# A nanobody against an archaeal lipoate–protein ligase

The starting design is a nanobody set against loops, strands and a helix of an archaeal lipoate–protein ligase. Every structure and outcome here is a computer prediction, with nothing measured in a lab.

Target: MRTITHVYKPKDGKMIRVILALDNGKISKVVFAGDFFIDPPEKIKELENTLNGKGIEEALHLIETLLGEKVNLIGCSIEDFKKALHEAYTKSRA

Starting design: EVQLQESGGGLVQAGGSLRLSCAASGSLSSNNIMGWYRQAPGKQREVVAVILSDGDTYYVDSVKGRFTISRDNAKNTVYLQMNSLKPEDTAVYYCNVIDARDPGHAEWGKGTLVTVSS

Predicted complex (target, then binder):
């Protein structure tokens, strides 16, 4: 099991840093950090916990569902989170 | 390790103004996000305004044009200037701070009461 750190800078958004570890191709740890805001703030921890044990395809769909309703997201978009995670995943498998 | 103290609440007539302050003490990184929330009796706490470390701001629609969030990074203090106050702005106002390195953990103040009489 190895942990990688990836930084994604969207063109019109704030930088997202992803800390990712995989275990047998599934997420064993993920952390999102950056100068973005999510309301309610605890949603980011809920997302990180929900992604544990998931493969990448399911994880990208969960980002859409968990951030898509009843959440205010400032500085980044849902697509920014998906791209940041996908790039981190690709990097961790190289 | 970070403590927040709000001040500036009180009783004001509709149409009046108040300025809230919230000072953070303790260990706080320079890359942080500060905000104001409010909770009216019987309601859930809601975001009012947020200011990012680079100065970008967000306001809930009901306060746009009336409230202004600002920050003094040297004092680790966030302000909320509230103009044209309405009775529906009556609530306990809380500040918070989020370290951008750990956005899932917010530190909250104890709150300050704002009462707007008609």
């Amino acid at each position: 099991m190895r942990t990688i750190t990836h930084v994604y800078k969207p063109k019109d958004g704030k930088m997202i840093r992803v800390i990712l570890a995989l275990d047998n191709g599934k997420i064993s740890k993920v952390v999102f950090a950056g100068d973005f805001f999510i309301d309610p703030p605890e949603k980011i921890k809920e997302l990180e916990n929900t992604l544990n044990g998931k493969g990448i395809e399911e994880a990208l769909h969960l980002i859409e569902t968990l951030l898509g309703e009843k959440v205010n997201l400032i500085g980044c978009s849902i697509e920014d989170f998906k791209k940041a995670l996908h790039e981190a995943y690709t990097k961790s498998r190289a | 390790e970070v403590q927040l103290q709000e001040s500036g609440g009180g009783l004001v007539q509709a149409g009046g103004s108040l300025r809230l302050s919230c000072a953070a003490s303790g260990s706080l990184s320079s890359n942080n996000i500060m905000g104001w929330y409010r909770q009216a009796p019987g309601k859930q706490r809601e975001v009012v305004a947020v200011i990012l470390s680079d100065g970008d701001t967000y306001y809930v629609d009901s306060v746009k044009g009336r409230f202004t969030i600002s920050r003094d990074n040297a004092k680790n203090t966030v302000y909320l200037q509230m103009n044209s106050l309405k009775p529906e702005d009556t609530a306990v106002y809380y500040c918070n701070v989020i370290d951008a390195r750990d956005p899932g953990h917010a530190e909250w103040g104890k709150g300050t009461l704002v009462t707007v009489s008609s």

Numbering runs sequentially along each chain, without an antibody scheme. The binder's CDR2 meets target Lys14, Asp35 and Ile74, while CDR3 reaches from target Ala33 to Lys45. Side chains from all three CDRs and the framework gather around target Phe37. Each candidate is compared with the baseline, the best design so far.

## The CDR2 side

Q: Would L52Y + R101K raise or lower predicted binding?

A: Lower it, most likely. Binder Leu52 rests against target Lys14, and Arg101 grazes target Ala33. The candidate has no reliable pose, so contacts cannot explain the decline.

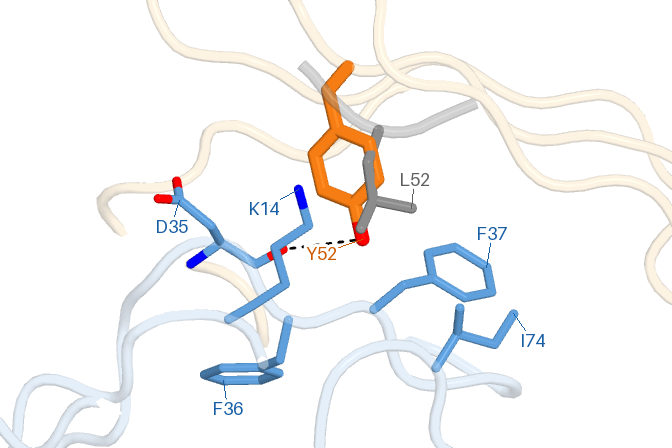
L52Y near target Lys14, Phe37 and Ile74, with the old side chain gray, the new one orange and target residues blue. Throughout, dashed lines are the polar contacts of just the one model drawn; only those that persist from model to model count as bonds in the text.

Q: Would V50M + S53R make the binder better?

A: Probably not; it looks unchanged. In CDR2, the longer Met50 keeps valine's contact with target Phe37 and adds Ile74, but Arg53 loses serine's hydrogen bonds to target Asp35. Gain and loss may cancel.

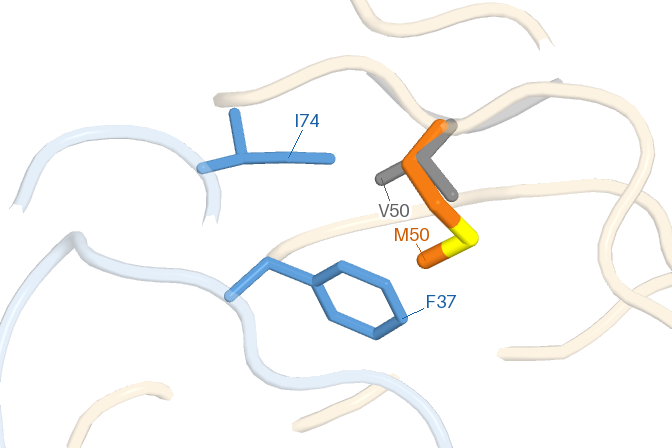
V50M beside target Phe37 and Ile74.

Q: Is predicted binding increased, decreased or unchanged by L52F + A100V?

A: Increased, and both replacements enter the baseline. Where leucine meets only target Lys14, Phe52 also reaches Asp35, Phe36, Phe37 and Ile74. In CDR3, Val100 keeps alanine's backbone hydrogen bond to target Gly34 and adds packing on Gly34 and Asp35. The ring plausibly suits this largely nonpolar patch; the earlier tyrosine candidate may have suffered from its hydroxyl or from R101K.

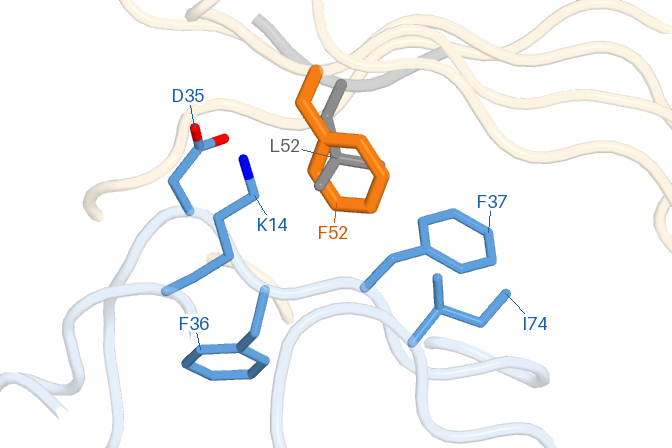
L52F among target Lys14, Asp35, Phe36, Phe37 and Ile74.

Q: How is modelled binding affected by S53L?

A: Positively, so it is kept. Binder Leu53 gives up serine's side-chain hydrogen bond to target Asp35, but retains the backbone one and packs against that residue. Binder Asp54 and Tyr37 gain hydrogen bonds to target Asp35 and Asp39 respectively, which may contribute.

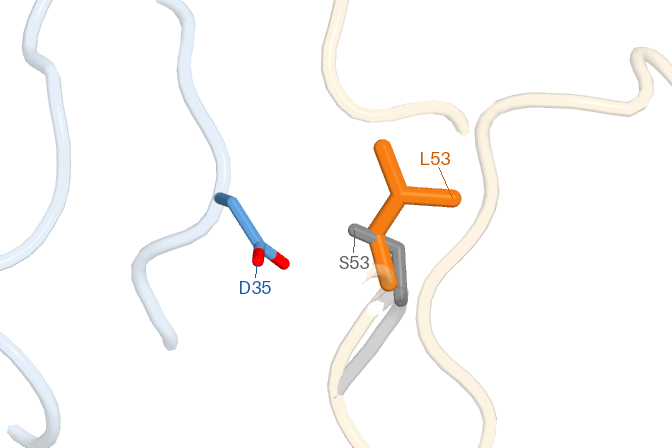
S53L beside target Asp35.

Q: Is D54W + A106M bad news for predicted binding?

A: Neither good nor bad. Trp54 forfeits aspartate's salt bridge to target Lys14 and backbone hydrogen bond to Asp35, but also removes a like-charge pairing with Asp35. In CDR3, Met106 extends alanine's contact with target Pro41 to Phe37. These effects may balance.

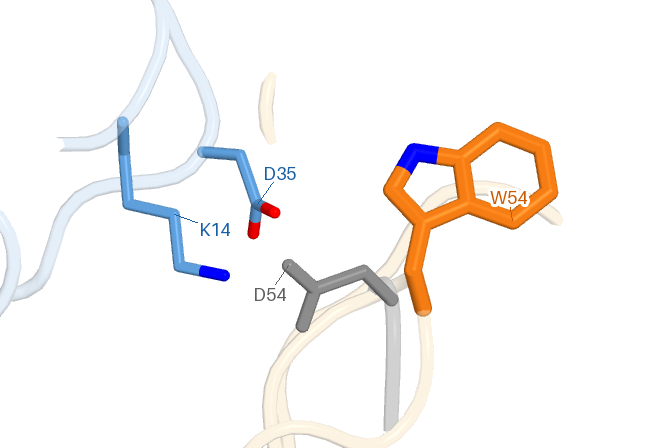
D54W near target Lys14 and Asp35.

## CDR3 and its neighbors

Q: Should D54E + G104P raise or lower predicted binding?

A: Lower it. Glu54 still pairs with target Lys14 but loses the backbone hydrogen bond to Asp35. Binder Gly104 skims the target helix from Pro41 to Lys45, whereas Pro104 lies against target Val31 and Ala33. CDR3 also loses its hydrogen bond to target Gly34 and salt bridge to Lys45, suggesting that rigid proline displaces the loop.

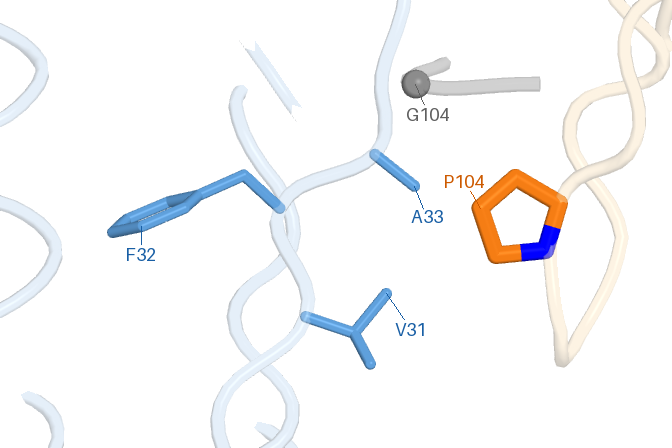
G104P near target Val31, Phe32 and Ala33, with the old binder laid onto the new pose.

Q: Would V50I + V100I improve the binder?

A: Probably not; it looks about the same. Ile50 adds target Ile74 to its Phe37 contact. Ile100 holds target Gly34 as valine does and touches Asp35. Slightly more bulk seems tolerated but unrewarded.

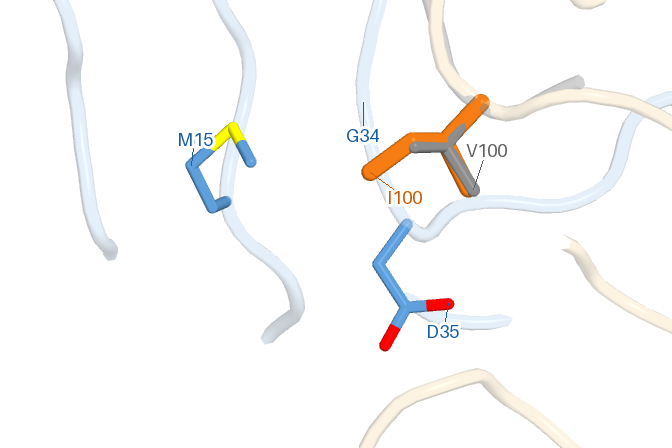
V100I near target Met15, Gly34 and Asp35.

Q: How would you classify the effect of G104I on computed binding?

A: Greatly decreased, with no dependable pose. Binder Gly104 lies by the target helix, so a branched side chain may not fit, or the loop may need a backbone shape that glycine adopts most easily.

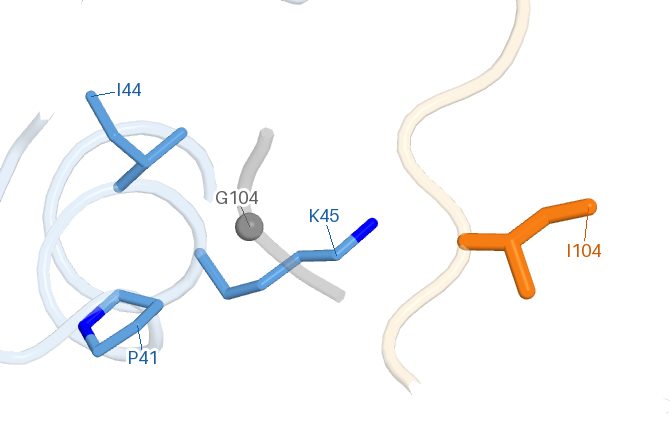
G104I laid onto the earlier design's pose, near target Pro41, Ile44 and Lys45.

Q: How does predicted binding respond to Y58F + G104D?

A: Very negatively. Binder Tyr58, which rests on target Ile74, loses its hydroxyl, and position 104 gains a charge beside the helix. No trustworthy pose emerges. Losing glycine is the likelier cause, since the proline and isoleucine candidates also decline.

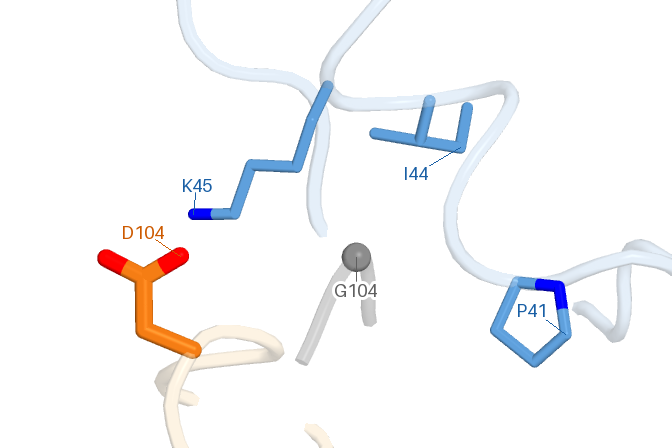
G104D laid onto the earlier design's pose, near target Pro41, Ile44 and Lys45.

Q: Does M34V + I98R spell trouble for modelled binding?

A: No, it is good news, and both are carried forward. Arg98 preserves isoleucine's packing on target Phe37 and Pro41 and adds a hydrogen bond to the Ile38 backbone, as suits a long chain with a polar tip. Binder position 34, in CDR1, makes no lasting contact either way, though an indirect contribution is possible.

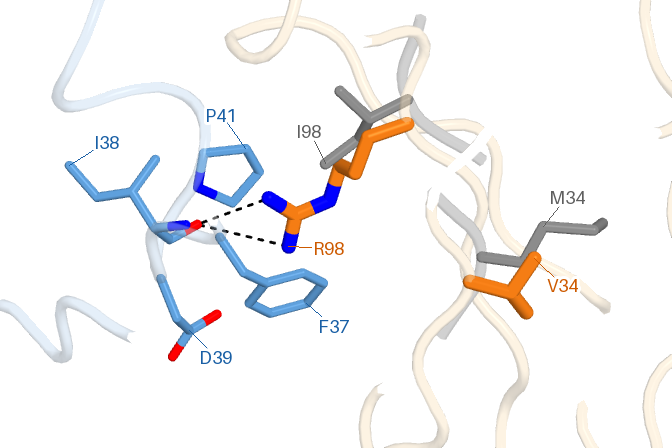
I98R and M34V, with target Phe37, Ile38, Asp39 and Pro41.

Q: Does P103Y raise or lower predicted binding?

A: It lowers it, by a wide margin. Binder Pro103 sits on target Ala33 and Phe36. Tyrosine keeps both, adds Phe37, Ile38 and Ile44, and hydrogen bonds to the target backbone. These contacts do not explain the drop; perhaps proline holds CDR3 in shape.

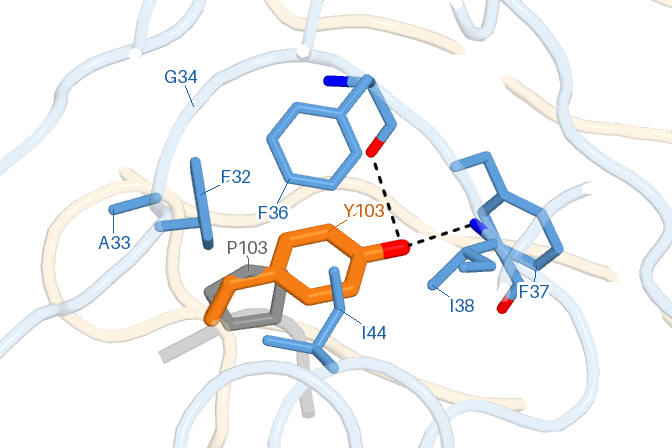
P103Y among target Ala33, Phe36, Phe37, Ile38 and Ile44.

Q: Would V34M + V100A give a better binder?

A: Probably not; it looks worse. Both restore starting residues. Binder Met34 stays off the target, while Ala100 keeps the backbone hydrogen bond but loses packing on target Gly34 and Asp35. That loss may outweigh a new salt bridge from binder Arg45 to target Asp39.

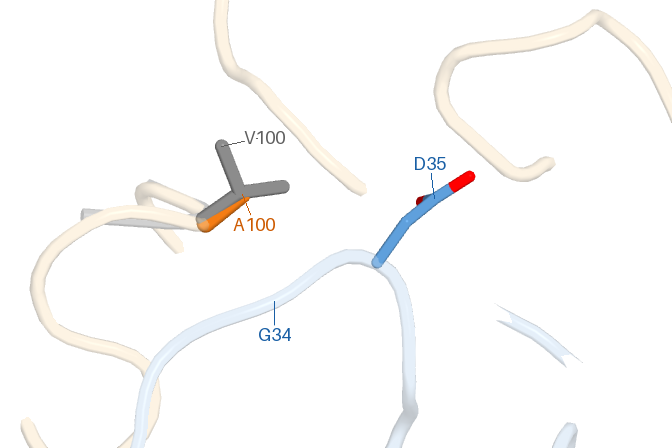
V100A beside target Gly34 and Asp35.

## Across the CDR loops

Q: Does L28I leave expected binding increased, decreased or unchanged?

A: Essentially unchanged. Neither side chain at this CDR1 position steadily touches the target, so the swap probably has little to act on.

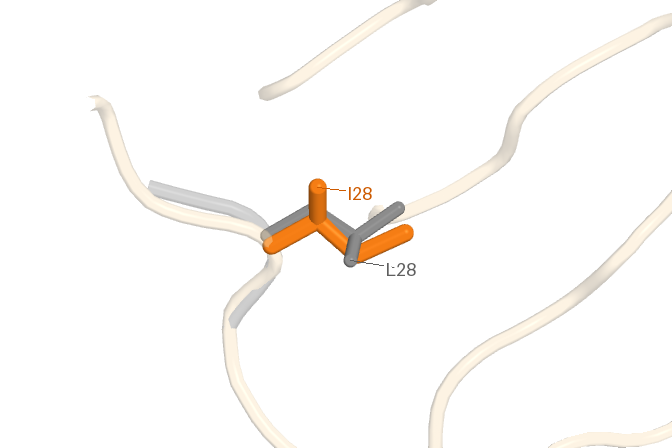
L28I, with no target residue close enough to draw.

Q: How is computed binding affected by L53N + G55D?

A: Positively, and both join the baseline. Asn53 only brushes target Asp35, where leucine packs, and binder Phe52 loses its touch there too. Position 55 has no stable target contact before or after. The contacts leave this gain unexplained.

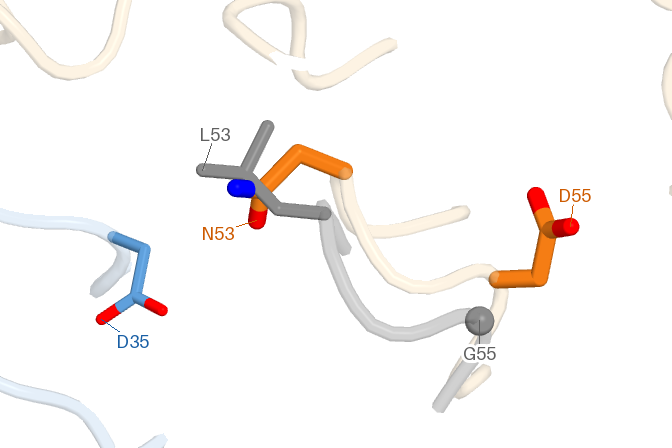
L53N and G55D near target Asp35.

Q: Is V100N bad news for predicted binding?

A: No, it is good news, and it is kept. Asn100 retains valine's backbone hydrogen bond and packing at target Gly34, and its amide hydrogen bonds to Asp35. Binder Asn53 now bonds to Asp35 as well. Neutral donors likely suit this carboxylate better than hydrocarbon alone.

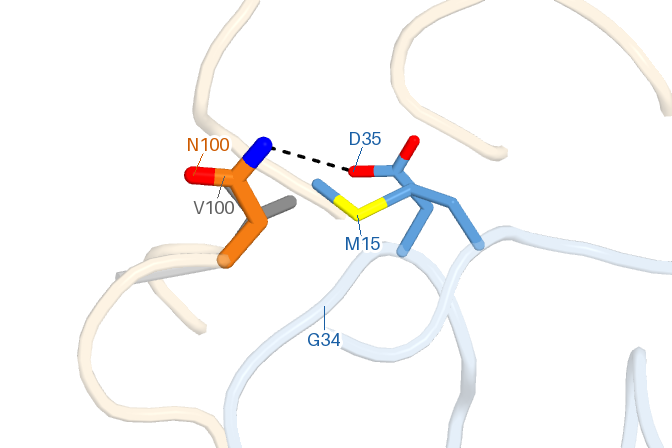
V100N near target Met15, Gly34 and Asp35.

Q: Would Y58D + R98W raise or lower modelled binding?

A: Lower it sharply. Asp58 still touches target Ile74, but puts a charge against a nonpolar side chain. Trp98 keeps target Pro41 and packs on Phe36 and Ile38, yet leaves Phe37 and shifts the backbone hydrogen bond from Ile38 to Phe36. Binder Tyr37 loses its hydrogen bond to target Asp39. Either replacement could be responsible.

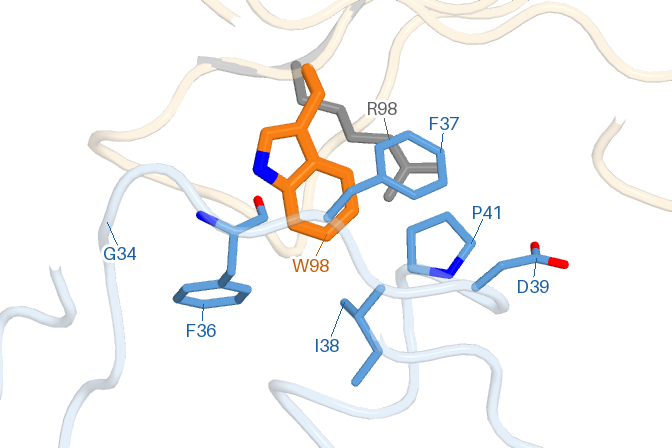
R98W among target Phe36, Phe37, Ile38 and Pro41.

## The whole interface

The best design carries M34V + L52F + S53N + G55D + I98R + A100N. It is predicted to bind far better than the start, with a confidently modelled interface.

Final design: EVQLQESGGGLVQAGGSLRLSCAASGSLSSNNIVGWYRQAPGKQREVVAVIFNDDDTYYVDSVKGRFTISRDNAKNTVYLQMNSLKPEDTAVYYCNVRDNRDPGHAEWGKGTLVTVSS

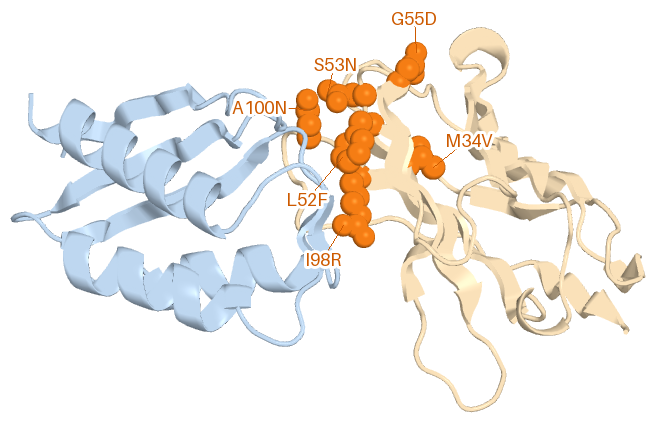
The final complex, with the target pale blue, the binder pale orange and side chains that differ from the start as orange spheres.

The predictions favor nonpolar cover around target Phe37 and Ile74, supplied by binder Val47, Val50, Phe52 and Tyr58. They favor neutral hydrogen-bond donors at binder positions 53 and 100 for target Asp35, with the backbone of 100 bonded to Gly34. Binder Arg98 combines packing with a bond to the target Ile38 backbone, and Tyr37 bonds to target Asp39. Acidic binder residues meet the target's lysines, Asp54 and Asp56 at Lys14 and Asp102 at Lys45, although Asp54 may be dispensable. Phe52 and Arg98 each arrive with another replacement, so their individual benefit is inferred.

Above all, the predictions favor leaving binder Pro103 and Gly104 alone. They also discourage shrinking position 100 to alanine and the pairs L52Y + R101K and Y58D + R98W. Extra bulk at position 50 brings no evident gain, and more contacts do not by themselves mean better predicted binding.